# Reading an antibody interface on an ATP-cone protein

A tyrosine at the end of a helix, just before a short loop and a pair of acidic residues, is the landmark of this binding site. It belongs to the target, an ATP-cone domain-containing protein from unclassified Candidatus Saccharibacteria, and the binder is an antibody Fv. All structures and outcomes here are computed, and none has been measured in an experiment.

Target sequence: MTKTVVKRAGHSEDFDERKLYASVYASLIALRHTDQEAELVADKVVTYVKKWLEKKHEVTSRDLLHKAANVLISYNEDAAYLYQHHRSIS

Starting antibody: VH: QVQLQESGPGLVKPSETLSLTCAVSGYSISGDYSWGWIRQPPGKGLEWIGSINFLRRTYYNPSLKSRVTISVDTSKNQFSLKLSSVTAADTAVYYCAGADLENLSFENWGQGTLVTVSS VL: QSVLTQPPSVSAAPGQKVTISCSGSSSNIGWGDVSWYQQLPGTAPKRLIYDDDERPSGIPDRFSGSKSGTSATLGITGLQTGDEADYYCGTIDDGGHYVFGGGTKLEIK

Structure prediction before any mutation:
């Protein structure tokens, strides 16, 4: 039930797992991994970030970025780097 | 229920290659984990050597990476460590461990095996 | 010379509280989630805390973790003689490499 609010410079919004999925997926595709690997990794990152959020009512966009990157780095360190430094598109 | 057990020679001669295997039971080596090697020289602290995940990406301690190889044998549900060109400084208890990819922490550890580098 | 700095030792009496610090940088503690490990004499390490402040099942709540900036702290209350062990902090850094603190020996007087 609990929705986690994401705070970003002067405003708030509900956590949207589809935005996270798309950003992780894009990082893997930019490194020319297959669609299948990108889907697998993005799904795993979203799954673990959602589990981490279960007890949180509010996080900053920076906190979300860092947790997602922490999960992603164990799959692909290059993707984690790109995710952190390329995700300004939103 | 995940259990890890190190095996390999307890004595290795200087300049040779230290070779260890970690048998994993209760979980598939191809599962969603990172599999690592950590060592501890007698009386000293823990040093991470390297890890390999189920996608076969390897991560190595920069101070050791020229000498380290970690690999997986899925048919035996095992992963292994090779450390080349050993010296007395490589004498340590060697642990294998599994890290949950959710939180990147080593939740399951083997018992450890002492490897002595001596002539 | 650990990447993460811990005091070499701390001591306290049974029943008291102790804290163990772990200092790092923005590329490790400031970036990754911190775990704490207990190593009883002659045994393999055991995870006490993950995700900065979460306890695995079976770890009593007298063990607690916290993080502020580039420093993390393990708290232990109600000290028992069985708590005498070495304690290590650890985290993954922004390059995907795992780093441990140098370890802290807890002595129960």
């Amino acid at each position: 039930m609990t929705k986690t609010v994401v705070k970003r410079a002067g405003h708030s919004e509900d956590f949207d797992e589809r935005k996270l999925y798309a950003s992780v997926y894009a990082s893997l595709i930019a490194l020319r991994h297959t669609d299948q690997e990108a889907e697998l990794v993005a799904d795993k990152v979203v799954t673990y970030v959602k589990k981490w959020l279960e007890k949180k009512h509010e996080v900053t966009s920076r906190d979300l970025l860092h947790k997602a990157a922490n999960v992603l780095i164990s799959y692909n360190e290059d993707a984690a780097y790109l995710y952190q430094h390329h995700r300004s598109i939103s | 229920q995940v259990q890890l057990q190190e095996s390999g020679p307890g004595l290795v001669k200087p300049s040779e290659t230290l070779s260890l295997t970690c048998a994993v039971s209760g979980y598939s080596i191809s599962g969603d984990y990172s599999w690592g090697w950590i060592r501890q020289p007698p009386g000293k602290g823990l040093e991470w050597i390297g890890s390999i995940n189920f996608l076969r990406r390897t991560y190595y301690n920069p101070s050791l990476k020229s000498r380290v190889t970690i690999s997986v044998d899925t048919s035996k549900n095992q992963f292994s460590l090779k450390l080349s060109s050993v010296t007395a400084a490589d004498t340590a208890v060697y642990y294998c461990a599994g890290a949950d990819l959710e939180n990147l922490s080593f939740e399951n550890w083997g018992q450890g095996t002492l490897v002595t580098v001596s002539s | 010379q650990s990447v993460l700095t811990q005091p070499p030792s701390v001591s306290a009496a049974p029943g008291q509280k102790v804290t163990i610090s772990c200092s790092g940088s923005s590329s490790n503690i400031g970036w990754g989630d911190v775990s704490w490990y207990q190593q009883l004499p002659g045994t393999a390490p055991k995870r006490l805390i993950y995700d900065d402040d979460e306890r695995p099942s079976g770890i009593p709540d007298r063990f607690s973790g916290s993080k502020s900036g580039t420093s993390a702290t393990l708290g232990i209350t109600g000290l028992q003689t069985g708590d005498e062990a070495d304690y290590y902090c650890g985290t993954i850094d922004d390059g995907g490499h795992y780093v441990f603190g140098g370890g802290t020996k807890l002595e129960i007087k």

Numbering runs sequentially along each chain. Antibody residues carry HC for the heavy chain or LC for the light chain, and residues without a prefix, such as that tyrosine, Y75, are the target's. Each step mutates the current lead, which at first is the starting antibody.

## Step 1: HC L101M and LC G96L

Do HC L101M and LC G96L together weaken the interaction with the target?

Yes, the predicted interaction is much weaker, and both are dropped. In the lead, HC L101 in CDR-H3 rests against S74 and Y75, while LC G96 in CDR-L3 grazes I73. The variant has no reliable modelled pose, so its contacts cannot be read. Leucine may be too bulky for the glycine's place, but this pair cannot separate the two effects.

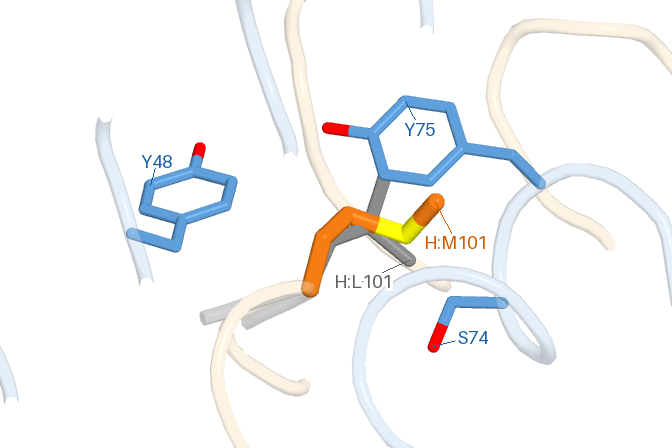
HC L101M is shown near Y48, S74 and Y75, with the old side chain in gray, the new one in orange and target residues in blue. Each close-up shows one of several predicted models, with close polar atoms joined by dashes; the text goes by what most predictions agree on, which may be fewer bonds.

## Step 2: LC G32A

Which binds more tightly, the LC G32A variant or the current lead?

Neither: they look equivalent in the prediction, and the lead stays. Glycine and alanine both just brush N70 from CDR-L1, so a methyl group seems to fit. Elsewhere, HC D32 loses its hydrogen bond to Y75, and HC R57 and HC Y59 lose a salt bridge and a hydrogen bond to E77, at no apparent cost.

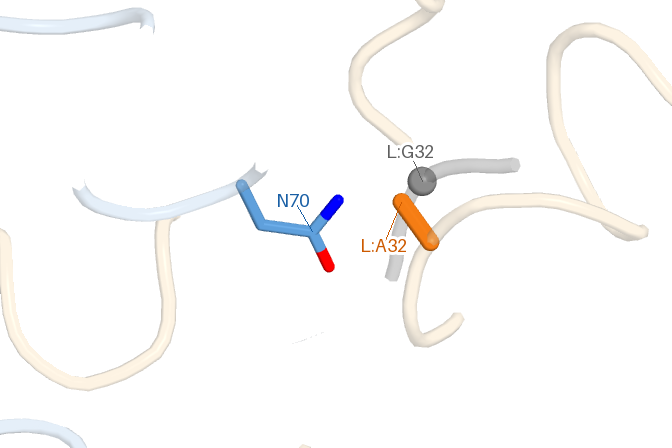
LC G32A is shown beside N70.

## Step 3: HC Y59F

How does binding shift, if at all, with HC Y59F?

Predicted binding shifts downward, so the tyrosine stays. From CDR-H2, HC Y59 hydrogen-bonds to E77 and to the backbone of I73, N76 and E77. Phenylalanine still lies against E77 but makes none of those bonds. HC N53 also loses its bond to the Y75 backbone, and HC L104 its packing on S74. The missing hydroxyl probably matters because backbone exposed at a helix end needs polar partners.

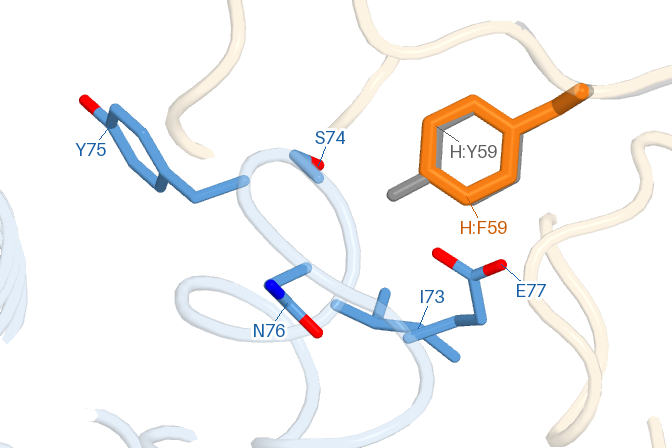
HC Y59F is shown with I73, S74, Y75, N76 and E77.

## Step 4: HC D32W and HC L104I

Is the interaction weakened by HC D32W with HC L104I?

Yes, it is predicted to weaken, and neither is kept. HC D32 in CDR-H1 forms a salt bridge with K44 and hydrogen bonds with Y48 and Y75. Tryptophan trades these for packing against L40 and K44. In CDR-H3, HC I104 contacts S74 as the leucine did. A large ring may suit this polar spot poorly, though either mutation could be responsible.

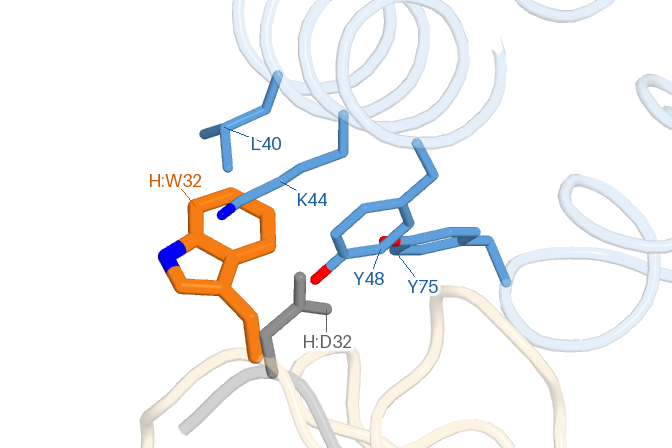
HC D32W is shown with L40, K44, Y48 and Y75.

## Step 5: HC R57N

Between the HC R57N variant and the current lead, which holds the target more tightly?

The lead does, according to the prediction. HC R57 in CDR-H2 lies along N76 and forms salt bridges with E77 and D78. The shorter, neutral asparagine bonds to the Y75 backbone instead, and a few other contacts slip, including LC W31 against I73. The likely cost is leaving the acidic pair without a positive partner.

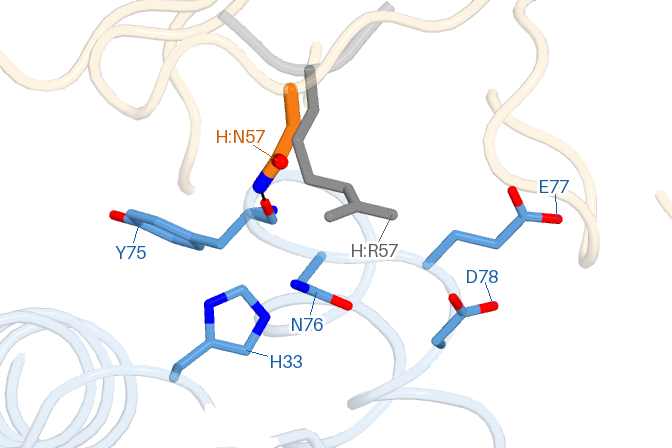
HC R57N is shown with H33, Y75, N76, E77 and D78.

## Step 6: HC E102V

What happens to binding with HC E102V?

It falls in the prediction, and the glutamate stays. HC E102 in CDR-H3 packs against Y48 and K51, forms a salt bridge with K51 and hydrogen-bonds to K67 through backbone. Valine packs against Y48 and Y75 but loses the links to both lysines, and HC D32 and HC Y59 also shed hydrogen bonds. A long acidic side chain seems better matched to these basic surroundings than a short hydrophobic one.

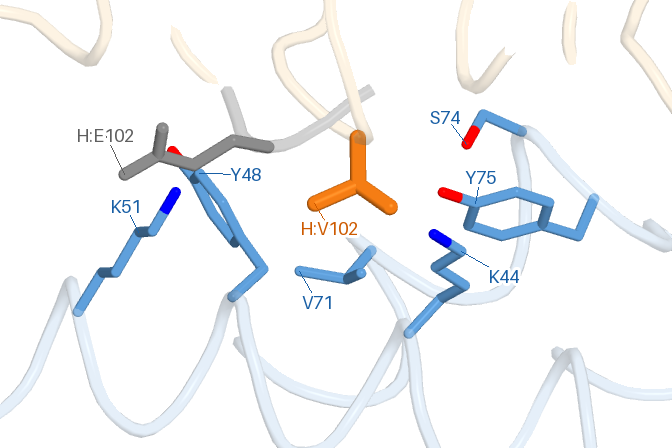
HC E102V is shown with K44, Y48, K51, V71, S74 and Y75.

## Step 7: HC L55I

Does HC L55I loosen the antibody's hold?

Yes, the modelled interaction weakens, so the leucine remains. Both isomers pack against Y75 from CDR-H2, so the direct contact explains little. HC L101 gains contact with Y48, while HC D32 and HC N53 lose hydrogen bonds to Y75. Isoleucine branches closer to the backbone, which may disturb the loop.

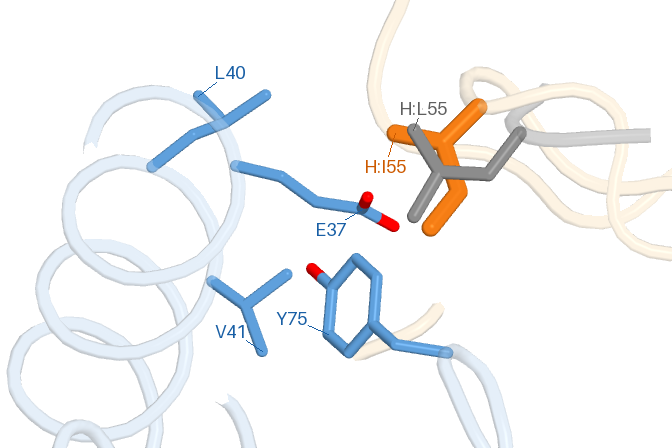
HC L55I is shown with E37, L40, V41 and Y75.

## Step 8: HC R57M and LC G32Y

Compare the variant carrying HC R57M and LC G32Y with the current lead: which binds more tightly?

The lead does, by a wide predicted margin, and both mutations are discarded. Methionine gives up the salt bridges to E77 and D78 and only skims Y75 and N76. LC Y32 packs against N70 and I73 and hydrogen-bonds to Q84, but neighbouring LC W31 shifts off A69 and I73 toward L65. Lost charge pairing and a displaced tryptophan could both contribute. New contacts alone do not make a better interface.

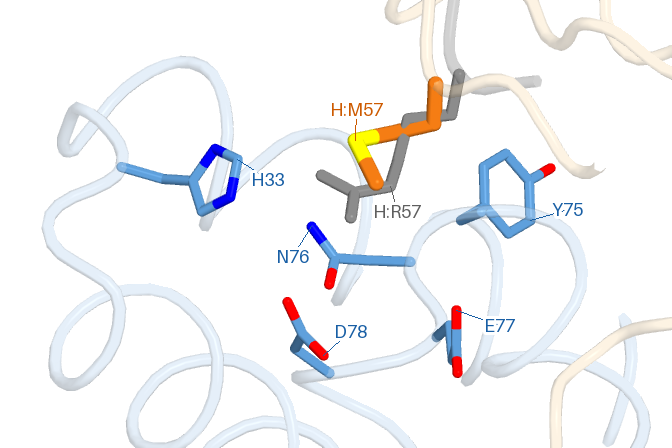
HC R57M is shown with H33, Y75, N76, E77 and D78.

## Step 9: LC G96E

Which way does binding move, if at all, with LC G96E?

Predicted binding drops sharply, and the glycine stays. Its light touch on I73 gives way to a complex that cannot be modelled with confidence. Leucine here accompanied the same result in step 1, so this position may lack room for a large side chain or need glycine's backbone flexibility.

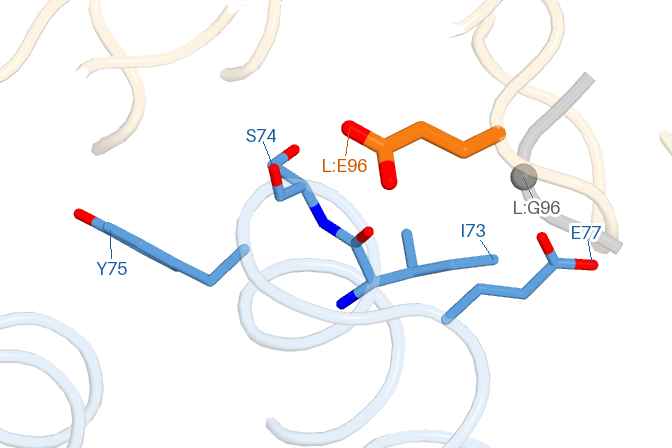
LC G96E is shown with I73, S74, Y75 and E77.

## Step 10: HC D100N and HC L104V

Do HC D100N and HC L104V weaken the interaction?

No, it is predicted to tighten, and this variant becomes the current lead. Both sit in CDR-H3. HC position 100 has no lasting target contact before or after, and valine only grazes S74, where leucine packed. The contacts do not explain the gain. Removing a charge or trimming bulk might help the loop settle, but neither mutation is tested alone.

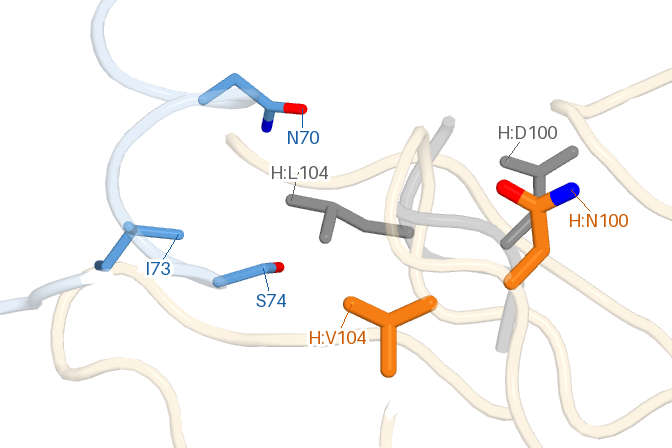
HC L104V and HC D100N are shown with N70, I73 and S74.

## Step 11: HC D32S and LC E54R

Which is the tighter binder, the current lead or its variant with HC D32S and LC E54R?

Their predicted binding is about equal, so the lead is unchanged. Serine gives up the aspartate's salt bridge and hydrogen bonds, retaining slight contact with K44. In CDR-L2, LC E54 only brushes K55 in this lead, and arginine makes no regular contact. HC E102 loses its salt bridge to K51, while HC L55 gains packing on E37 and Y75 and HC L101 gains a backbone hydrogen bond with S74. These gains may offset the losses, and the salt bridges to K44 and K51 appear dispensable in this setting.

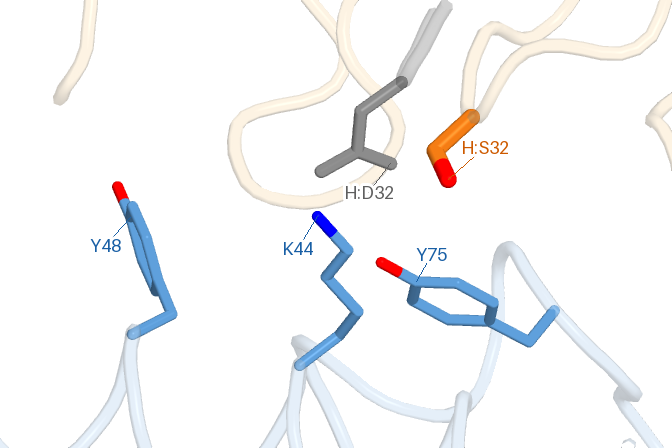
HC D32S is shown with K44, Y48 and Y75.

## Step 12: HC L101P

How does binding respond to HC L101P?

It shifts upward in the prediction, and the proline joins the lead. Leucine packed against Y75, whereas proline packs against Y48. HC L55 gains contact with E37 and LC D33 a backbone hydrogen bond with N70, although HC D32 loses its bond to Y75. Proline restricts the backbone, so it may hold CDR-H3 in a suitable shape while offering a compact surface to the tyrosine.

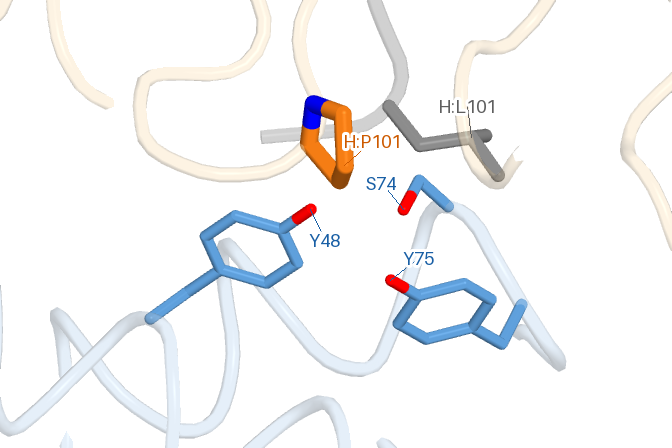
HC L101P is shown with Y48, S74 and Y75.

## Step 13: HC L55F

Does HC L55F weaken the interaction?

No, the predicted interaction is essentially unaffected, and the lead keeps leucine. That leucine now rests on E37, while phenylalanine reaches L40, V41 and Y75, and HC P101 also picks up Y75. This hydrophobic patch accepts a ring without rewarding it. Alongside the isoleucine result, this suggests that branching matters more than size here.

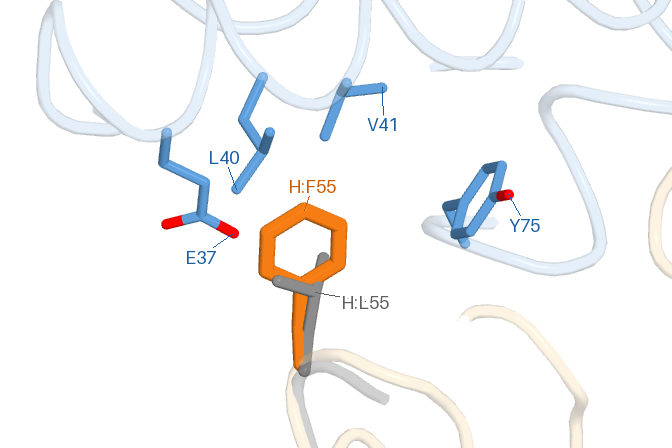
HC L55F is shown with E37, L40, V41 and Y75.

## Step 14: HC Y33R and HC A99L

Set the variant with HC Y33R and HC A99L against the current lead: which binds more tightly?

The variant is predicted to, and it becomes the current lead. In CDR-H1, neither tyrosine nor arginine at HC position 33 makes sustained target contact. In CDR-H3, leucine adds only a faint touch on S74, where alanine had none. The contacts leave the gain unexplained. Better support for the loops is possible, but the credit belongs to the pair.

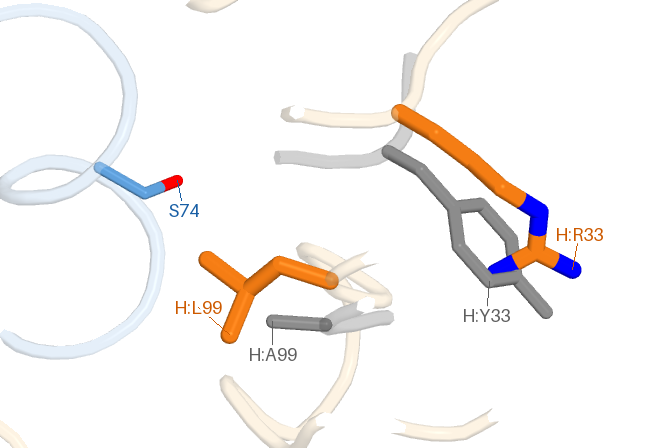
HC A99L and HC Y33R are shown with S74.

## Step 15: HC R57T and HC N103D

Does binding shift with HC R57T and HC N103D?

Yes, downward in the prediction, so neither is carried forward. Threonine loses the arginine's contacts with N76, E77 and D78 and merely grazes Y75. In CDR-H3, HC D103 brushes K67 as asparagine did, forming no salt bridge. Hydrogen bonds from HC Y59 to E77 and LC W31 to H66 also disappear. Given step 5, losing the arginine is the likelier cause.

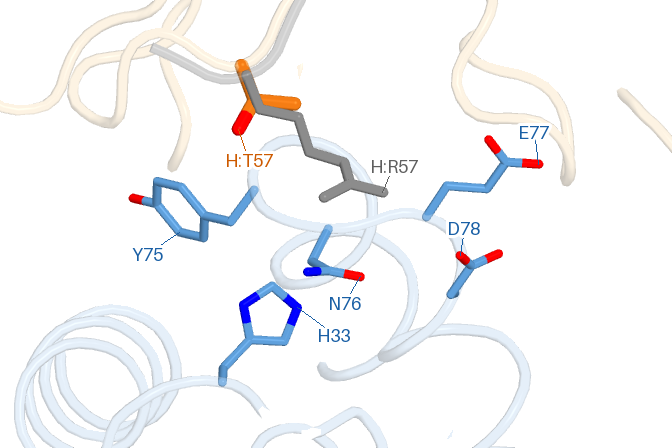
HC R57T is shown with H33, Y75, N76, E77 and D78.

## Step 16: HC S34A

Is the interaction any weaker with HC S34A?

No, it is computed to be about the same, and the lead keeps serine. This CDR-H1 residue only just reaches S74, and alanine has no consistent contact, so the hydroxyl seems to contribute little.

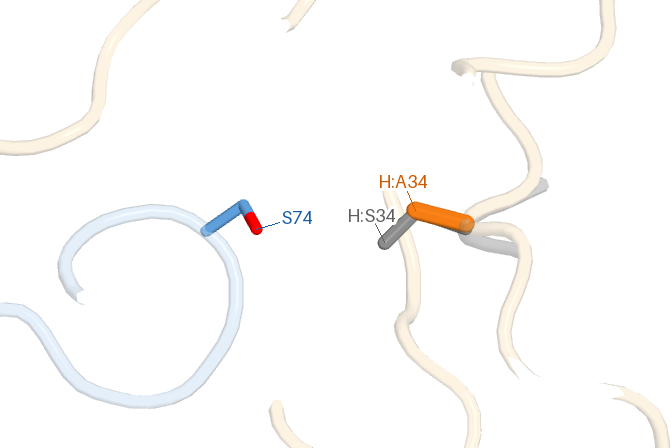
HC S34A is shown near S74.

## The overall best design

The best design is the lead from step 14, carrying HC Y33R, HC A99L, HC D100N, HC L101P and HC L104V with an unchanged light chain. Its interface is modelled with confidence, and it is predicted to bind far better than the starting antibody.

Final antibody: VH: QVQLQESGPGLVKPSETLSLTCAVSGYSISGDRSWGWIRQPPGKGLEWIGSINFLRRTYYNPSLKSRVTISVDTSKNQFSLKLSSVTAADTAVYYCAGLNPENVSFENWGQGTLVTVSS VL: QSVLTQPPSVSAAPGQKVTISCSGSSSNIGWGDVSWYQQLPGTAPKRLIYDDDERPSGIPDRFSGSKSGTSATLGITGLQTGDEADYYCGTIDDGGHYVFGGGTKLEIK

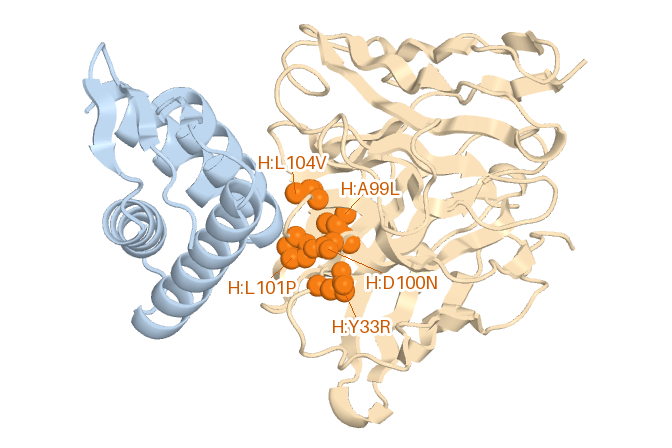
The whole final complex is shown with the target in pale blue, the binder in pale orange and side chains that differ from the start as orange spheres.

## What this target wants from a binder

The predictions favor surrounding Y75 with packing from HC D32, HC F54 and a compact HC P101, while HC N53 and the hydroxyl of HC Y59 bond to the nearby target backbone. They favor a long positive side chain at HC R57 for E77 and D78, and a long acidic one at HC E102 beside Y48 and K51. HC D32 pairs with K44, though serine is tolerated alongside LC E54R. HC position 55 accepts leucine or phenylalanine.

On the light chain, LC W31 covers A69, N70, I73 and Q84, LC I92 meets I73, and LC D33 and LC D51 pair with K67. These contacts persist from the start, but no mutation tests them directly.

The predictions argue against neutral replacements for HC R57, removing the HC Y59 hydroxyl, valine at HC E102, isoleucine at HC L55 and large side chains at LC G96. Large rings at HC D32 and LC G32 are also suspect, though they appear only in pairs. The predicted gains come from proline at HC position 101 and from paired changes in CDR-H3 and CDR-H1 that make little direct contact, suggesting that loop shape deserves as much attention as the side chains facing the target.